# Tuning an antibody against a helix-turn-helix regulator

Our target was a helix-turn-helix transcriptional regulator from Vibrionaceae: MMNTVGKKIEKLRNNAKLTKEALAKKIRVSPGAISKWELEISKPKAESAQKLAEYFKVTLSSLMTDGSNLKTQPQMVSIPYFKYISAAAGSG

The starting antibody Fv, numbered sequentially along each chain, was: VH: QVQLVQSGAEVKKPGASVKVSCKAFGYTFTGYVMHWVRQAPGQGLEWVGWISPRLGITKYAQKFQGRVTMTRDTSISTAYMELSRLRSDDTAVYYCARENDTGDQKYLDVWGQGTMVTVSS VL: DIQMTQSPSSVSASVGDRVTIACRASQDIWNNLNWYQQRPGKAPQLLIYAADNLQSGVPSRFSGSGSGTDFTLTINSLQPEDFATYYCQQQYIDPVTFGGGTKLEIK

Folding the sequences together gives this model.
């Protein structure tokens, strides 16, 4: 079973305990569009894909690439000198 | 140029079936959902359902559930609508219409010329 | 299901007039409202999509407005070829539904 854009949208929506209509209201798209995305009839276009990624805090690429796993968006952290403290994290 | 061309008029008796074809020209047939909409003489537009030509997935209006079957043949870019157990109130012009979208808003941007189906007792 | 109510059901007007046609949805459909023109004996043709976007090739005398539940089609400077029936249609959620139509008659 492939981890399609449609299946990822359905999983994200169900994990958030949202109906299609509730998600549609949250991101200002139609429930009809969400239905067709989840049925894999269509994929979200750029604006709608960005709305989904921002709402669910996932990277756009992980959402929109069939077969990929969802990845959380990086959290903005304002920590001065963090690279001096986290030498292991700066190795990569 | 983008065009939808439908099969010719049909005259049927009650209880028969009819199968209307809709051939697509000038665009990638599998890239767009196809709708069927009918119009009884002197009446408004009534949605029958849609088919995804790529996947063969369908959705039908409740009143047609169990009597309508939508299919397609992607090798000849043609959609079909079959309506069974015909009644006189199925007399209508049947249209195919292509669904386009803005990413979330959808609309029927290209229509076939229509196929008159007459059901007479 | 979303009911679409058009008014008036018919209107008679002169060339050069400004005509407005109203469409009301039974629930909030945002901007998921389309307008179609159907000339006698012809298939419907898309005029306006997503409430206020003019389809390519449609004369600029046509315009759409509204959001939520209340929508309007406006024809400025009515022309003889505008004699037709006009339908609104929602595509917010299946089943797709149409208004009852407005027949525009030219005096």
């Amino acid at each position: 079973m492939m981890n399609t854009v449609g299946k990822k949208i359905e999983k994200l929506r169900n994990n958030a305990k949202l109906t299609k209509e509730a998600l549609a209201k949250k991101i200002r798209v139609s429930p009809g569009a969400i239905s067709k995305w989840e049925l894999e009839i269509s994929k979200p276009k750029a604006e709608s894909a960005q709305k989904l990624a921002e709402y669910f805090k996932v990277t756009l690429s992980s959402l929109m690439t069939d077969g990929s796993n969802l990845k959380t968006q990086p959290q903005m952290v304002s920590i001065p000198y963090f690279k001096y403290i986290s030498a292991a994290a700066g190795s990569g | 140029q983008v065009q939808l061309v439908q099969s010719g008029a049909e005259v049927k008796k009650p209880g028969a079936s009819v199968k209307v074809s809709c051939k697509a020209f000038g665009y990638t047939f599998t890239g767009y959902v196809m709708h069927w909409v009918r119009q009884a003489p002197g009446q408004g537009l009534e949605w029958v359902g849609w088919i995804s030509p790529r996947l063969g997935i369908t959705k039908y209006a409740q009143k047609f559930q169990g009597r309508v079957t939508m299919t397609r043949d992607t090798s000849i870019s043609t959609a079909y609508m079959e309506l069974s157990r015909l009644r006189s109130d199925d007399t209508a012009v049947y249209y195919c219409a292509r669904e386009n979208d803005t990413g979330d808003q959808k609309y029927l941007d290209v229509w076939g010329q229509g196929t008159m189906v007459t059901v007479s007792s | 299901d979303i009911q679409m109510t058009q008014s008036p059901s018919s209107v008679s007007a002169s060339v050069g007039d400004r005509v407005t046609i109203a469409c009301r949805a039974s629930q909030d459909i945002w901007n998921n409202l389309n307008w179609y023109q159907q000339r006698p004996g012809k298939a419907p043709q898309l005029l306006i999509y997503a409430a206020d976007n003019l389809q390519s090739g449609v004369p600029s005398r046509f315009s759409g407005s509204g959001s939520g539940t209340d929508f309007t089609l406006t024809i400025n400077s009515l022309q003889p070829e505008d004699f037709a029936t006009y339908y609104c249609q929602q595509q917010y959620i299946d089943p797709v539904t149409f208004g009852g139509g407005t027949k525009l008659e030219i005096k």

Every structure and every effect on binding here was computed rather than measured.

## Light-chain CDR3 and heavy-chain CDR2

The first candidate, light-chain I93F, was predicted to weaken binding. The isoleucine, in CDR3, had rested against target P31, whereas the phenylalanine only grazed P31 and G32. Elsewhere, the backbone of heavy-chain G103 gained a hydrogen bond to target S48, and heavy-chain D104 gained a salt bridge to target K51, but these evidently did not compensate. Perhaps the large, flat ring could not settle against the proline as the branched side chain had. The starting design remained the running best.

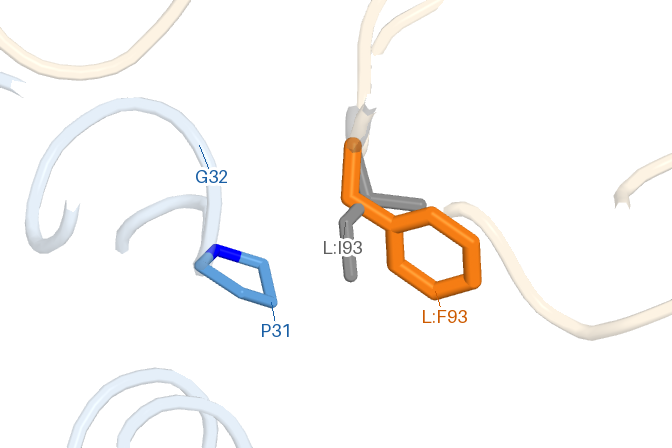
Light-chain I93F beside target P31 and G32, with the old side chain gray, the new one orange and the target's residues blue. Only one of the repeated predictions is pictured each time, with dashes for its possible hydrogen bonds; some don't hold up in repeat predictions, and the text doesn't count them.

Next came heavy-chain I57D, in CDR2, which the calculation strongly disfavored. The isoleucine had only brushed target L39 and I41, yet with aspartate the antibody could no longer be placed reliably on the target. So light a contact hardly explains so large a loss. A charge may have been unwelcome beside these hydrophobic residues, or the isoleucine may have supported its own loop.

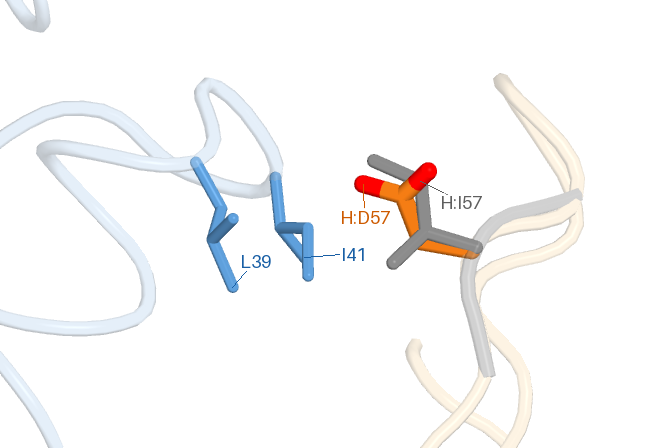
Heavy-chain I57D, laid onto the earlier design's pose, with target L39 and I41.

With light-chain Y92M, predicted affinity was far lower. This CDR3 tyrosine had lain against target S30 and P31, and its backbone had formed a hydrogen bond with the backbone of target G32. The methionine version gave no dependable complex. Methionine has the same backbone groups, so we might infer that the tyrosine side chain helped hold them in position.

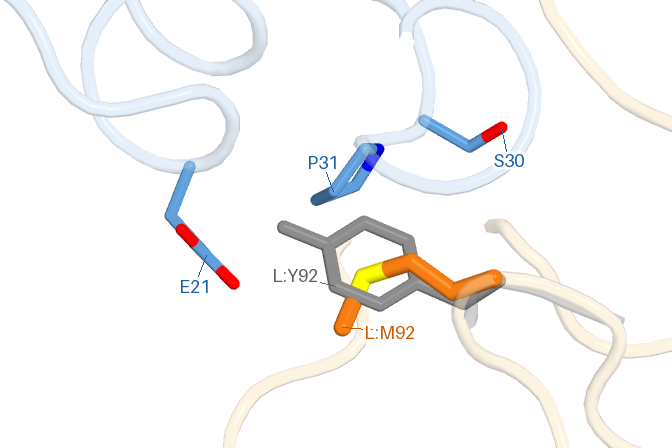
Light-chain Y92M with target E21, S30 and P31.

The modelled interface also deteriorated sharply with light-chain Y92V+I93L. The original neighbors had together covered target S30 through G32, both touching P31, and after the change the binding arrangement was uncertain. Valine removed the aromatic ring, while leucine moved a branch point. Either could have spoiled the fit around the proline.

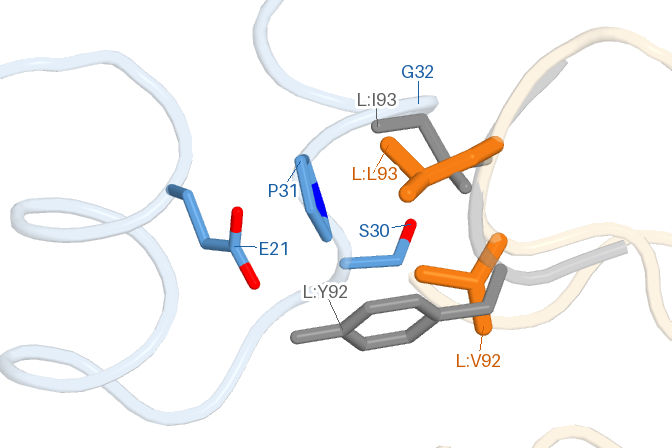
Light-chain Y92V+I93L, superimposed on the earlier design's pose, with target E21, S30, P31 and G32.

## Heavy-chain CDR3 and CDR2

Heavy-chain D104Q was expected to hurt a great deal. The aspartate, in CDR3, had sat against target V29, and with glutamine no convincing complex emerged. Glutamine is longer and neutral, so it may have given up an attraction to the target's nearby basic residues, although the contact with V29 would not itself tell us that.

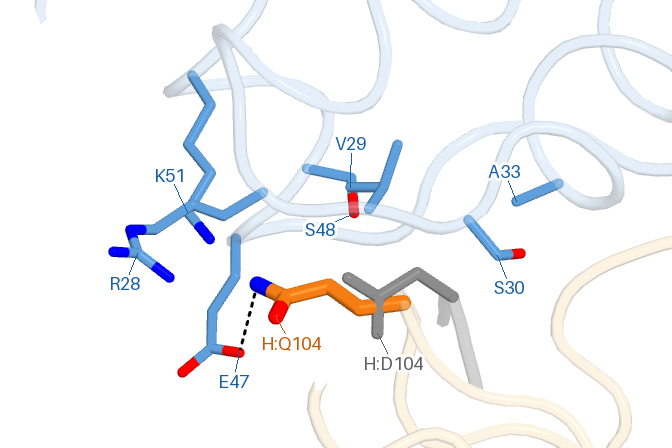
Heavy-chain D104Q with target residues including R28, V29, S48 and K51.

Back in CDR2, heavy-chain R54H+L55H was predicted to weaken binding severely. R54 had donated a hydrogen bond to the backbone of target E40, and L55 had made hydrophobic contact with target I41. The model could not say with confidence where the histidines lay. Histidine is shorter than arginine, usually uncharged and more polar than leucine, so either interaction could have suffered.

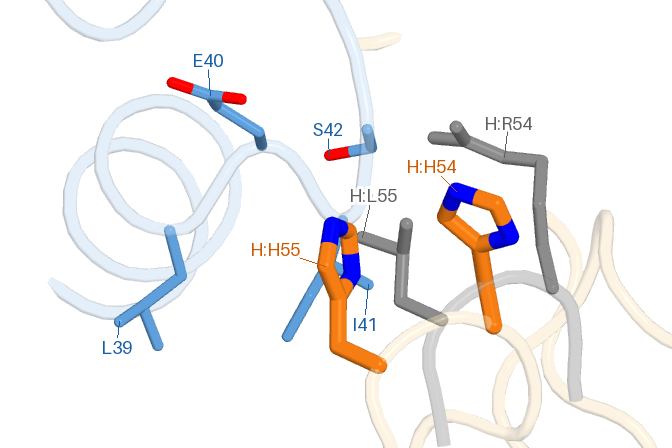
Heavy-chain R54H+L55H with target L39, E40, I41 and S42.

The calculation heavily disfavored heavy-chain I57T+K106D as well. I57 had been at the fringe of target L39 and I41, while K106, in CDR3, had leaned on target K36. An aspartate beside a lysine might sound attractive, but this candidate had no reliable docking. Target K36 already had a salt bridge with heavy-chain E99, so another acid may have crowded like charges together. The threonine could equally have been responsible.

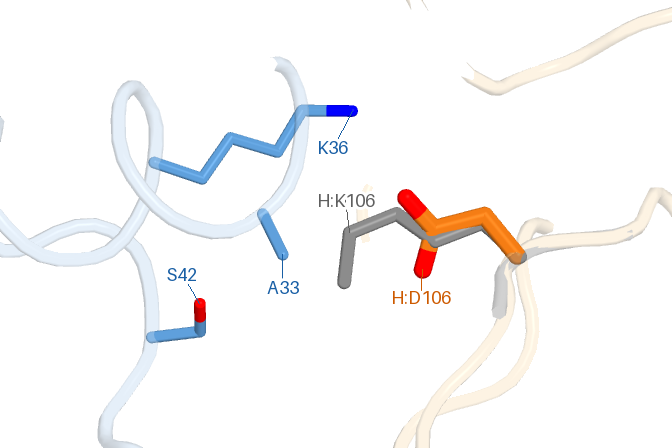
Heavy-chain K106D, laid onto the earlier design's pose, with target A33, K36 and S42.

A different pairing, heavy-chain L55F+K106D, gave much lower predicted affinity too. The contacts of L55 with target I41 and of K106 with target K36 gave way to a structure too uncertain to interpret. Its recurrence cast suspicion on K106D, but that change was never tried alone, and the bulkier phenylalanine might have fitted poorly beside I41.

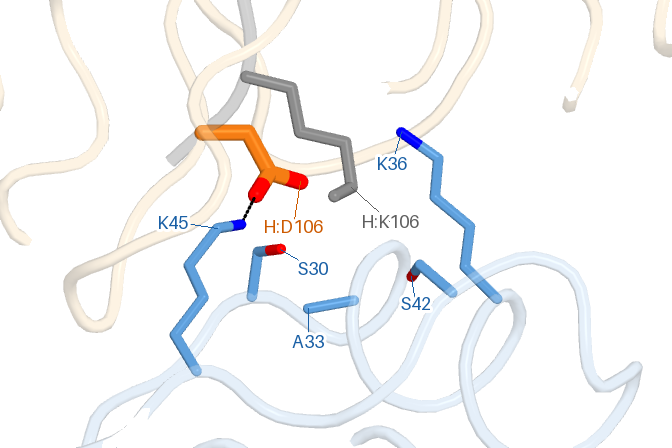
Heavy-chain K106D with target S30, A33, K36, S42 and K45.

## Contact loops across both chains

Heavy-chain R54M + light-chain I93V was expected to hurt badly. Methionine cannot supply the side-chain hydrogen bond that arginine can offer the backbone of target E40, and valine has less surface than isoleucine to lay against target P31. Both were plausible costs, but the prediction settled on no trustworthy arrangement, and we cannot apportion the loss.

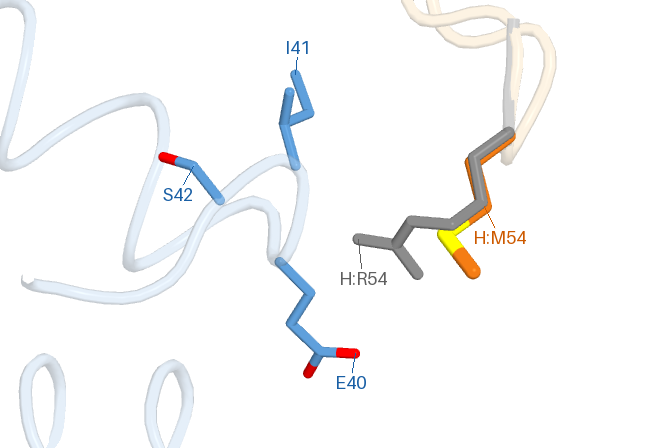
Heavy-chain R54M, superimposed on the earlier design's pose, with target E40, I41 and S42.

With heavy-chain D101G + light-chain N32I, the modelled interface deteriorated. D101, in CDR3, had formed a salt bridge with target K45, whereas the glycine kept no consistent contact. Light-chain position 32, in CDR1, just skimmed target S30 both before and after. The lost charge pair was the more visible explanation, though a floppier loop or the new isoleucine could have contributed.

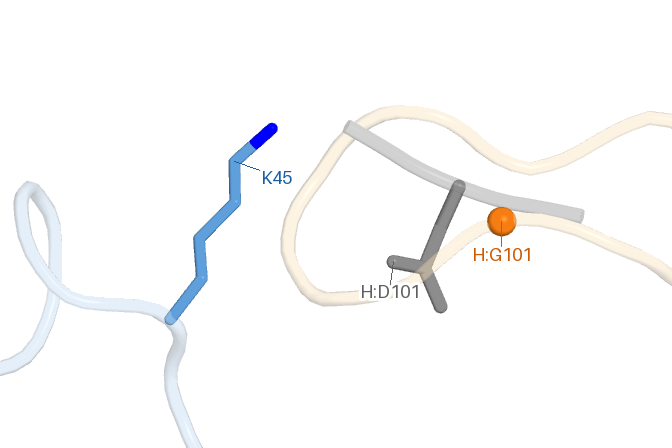
Heavy-chain D101G with target K45.

Predicted affinity was far lower for heavy-chain S52D + light-chain W30R. The CDR2 serine had touched target I41, and the CDR1 tryptophan had lain along target K25 and R28. The new contacts could not be established, but chemistry suggests possible difficulties: an acid facing a hydrophobic isoleucine, and an arginine facing residues that were already positive.

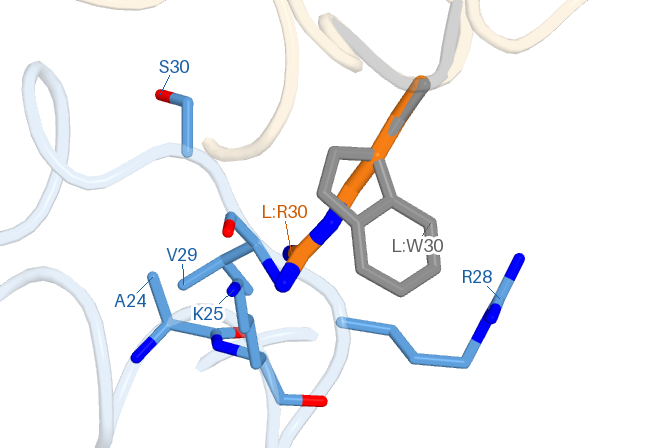
Light-chain W30R, laid onto the earlier design's pose, with target residues including K25, R28 and V29.

Light-chain Y92H was strongly disfavored by the calculation. Where tyrosine had engaged target S30, P31 and G32, histidine left the antibody without a well-defined position. Keeping an aromatic ring was therefore not enough. Taken with the methionine result, this suggested that the site depended on the particular size and shape of tyrosine, and possibly its hydroxyl.

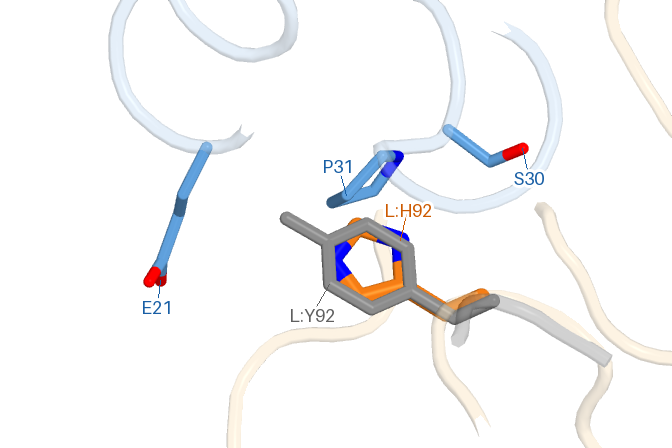
Light-chain Y92H with target E21, S30 and P31.

Heavy-chain I57P was predicted to weaken binding greatly. Once again, replacing a residue that only glanced off target L39 and I41 left no credible complex. Proline is uncharged, but it restricts the backbone and removes an amide hydrogen. A role for isoleucine in shaping CDR2 would fit the aspartate, threonine and proline candidates alike. The running best was still the starting design.

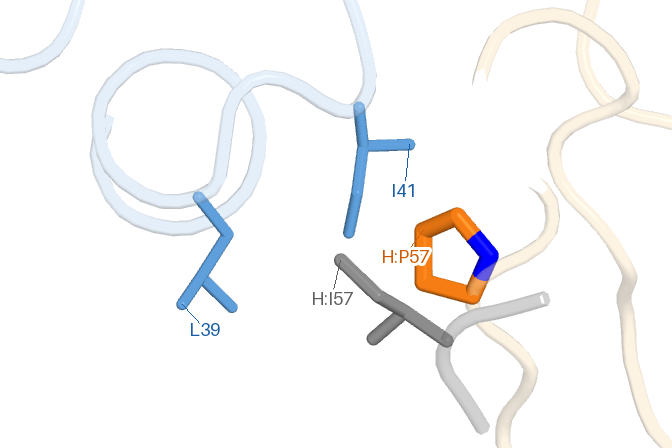
Heavy-chain I57P with target L39 and I41.

## Around target E40 and R28

Heavy-chain L55K was predicted to strengthen binding. The leucine had contacted target I41. The lysine kept that contact, extended along target E40 and formed a salt bridge with it. Lysine has a hydrocarbon stem and a positive tip, which probably suited a spot where a hydrophobic residue adjoined an acid. Neither histidine nor phenylalanine, tried here in paired changes, offered that combination. This candidate became the running best.

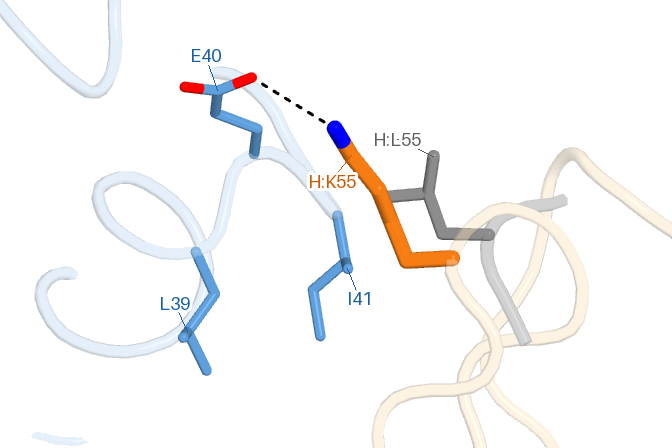
Heavy-chain L55K with target L39, E40 and I41.

On that background, light-chain W30L made the modelled interface improve greatly. In the running best, tryptophan had spread over target K25, R28 and V29, while leucine kept to R28 and V29.

The heavy-chain contacts shifted too. Heavy-chain I57 closed against target I41 as K55 lost its contact there, and heavy-chain D104 came to rest on target W37 and hydrogen-bonded to it. Backbone hydrogen bonds from heavy-chain D101 to target K45, and from heavy-chain G103 to target W37, disappeared. The local contacts alone did not explain the gain. One possibility is that a smaller, uncharged side chain let the whole antibody seat itself more comfortably. The new running best carried both heavy-chain L55K and light-chain W30L.

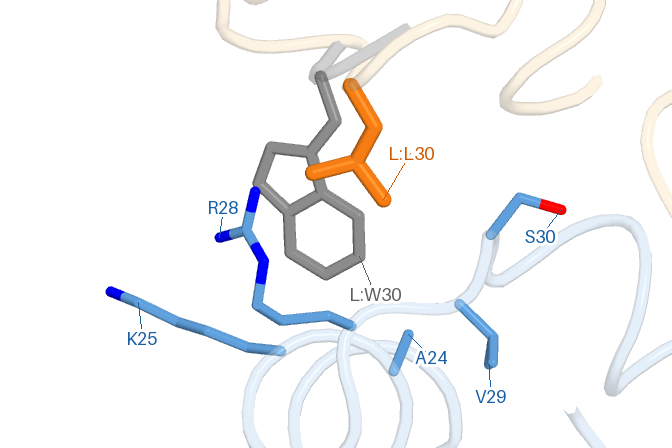
Light-chain W30L with target A24, K25, R28, V29 and S30.

## Around target K36 and I41

Heavy-chain S52F+K106Y gave higher predicted affinity than that running best. Phenylalanine met target I41 as serine had, but with a larger hydrophobic surface to offer. K106 had by then only grazed target K36 and S42, whereas tyrosine lay against target A33 and K36 and hydrogen-bonded to S42.

Around them, heavy-chain V33 gained contact with target I41, heavy-chain E99 pressed against target K36, and heavy-chain G103 recovered its backbone hydrogen bond to target W37. In exchange, heavy-chain I57 drew away from target I41, and hydrogen bonds were lost between heavy-chain R54 and the I41 backbone and between heavy-chain D104 and W37. Tyrosine plausibly filled the space better while removing a positive charge beside a target lysine, but neither change was isolated, so the credit belonged to the pair. Both were kept.

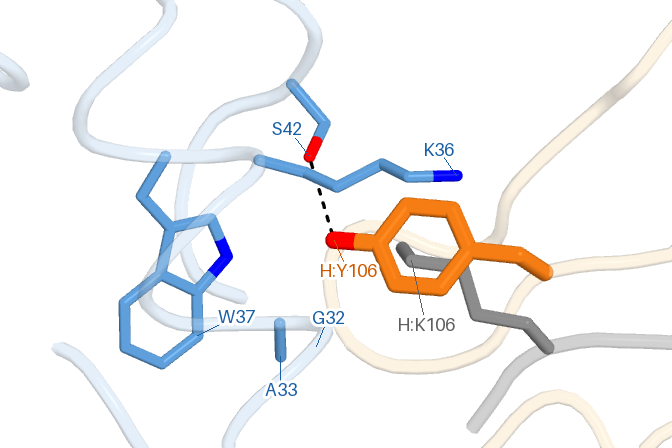
Heavy-chain K106Y with target G32, A33, K36, W37 and S42.

## The whole interface

The overall best design combined heavy-chain S52F+L55K+K106Y with light-chain W30L. Its interface was modelled with confidence, and its predicted affinity was far higher than that of the start.

Its sequence was: VH: QVQLVQSGAEVKKPGASVKVSCKAFGYTFTGYVMHWVRQAPGQGLEWVGWIFPRKGITKYAQKFQGRVTMTRDTSISTAYMELSRLRSDDTAVYYCARENDTGDQYYLDVWGQGTMVTVSS VL: DIQMTQSPSSVSASVGDRVTIACRASQDILNNLNWYQQRPGKAPQLLIYAADNLQSGVPSRFSGSGSGTDFTLTINSLQPEDFATYYCQQQYIDPVTFGGGTKLEIK

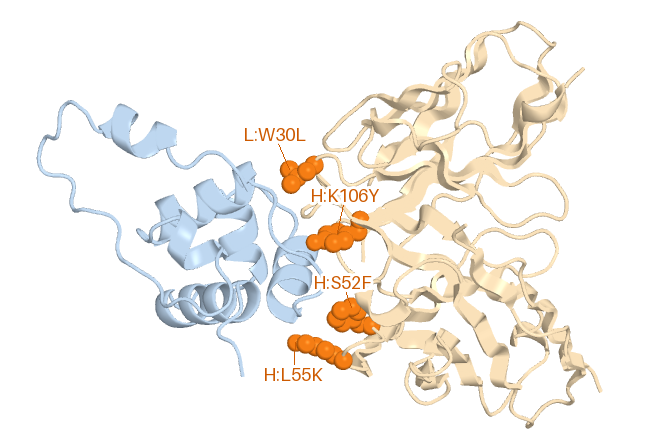
The whole final complex, with the target pale blue, the binder pale orange and the side chains that differ from the start as orange spheres.

So what did this target want? Around target I41, the predictions favored a hydrophobic and aromatic cluster of heavy-chain V33, W50 and F52. At target E40 they favored long, basic side chains, with heavy-chain R54 reaching the backbone and K55 pairing with the acid. Target K36 was met by an acid at heavy-chain E99 and a ring at Y106, which also hydrogen-bonded to target S42. In the same loop, heavy-chain G103 hydrogen-bonded to target W37, and D104 to target S48 and the K45 backbone.

On the light-chain side, the predictions favored a medium-sized hydrophobic residue, L30, against target R28 and V29, and keeping Y92 and I93 around target P31.

The clearest things to avoid, by these calculations, were replacing light-chain Y92, putting a bulky ring at light-chain position 93, exchanging heavy-chain D104 for a longer neutral residue, and disturbing heavy-chain I57, however slight its contact looked. More tentatively, since the evidence came from paired changes, the predictions favored keeping heavy-chain R54 and D101, avoiding acids at heavy-chain positions 52 and 106, and keeping positive charge away from light-chain position 30.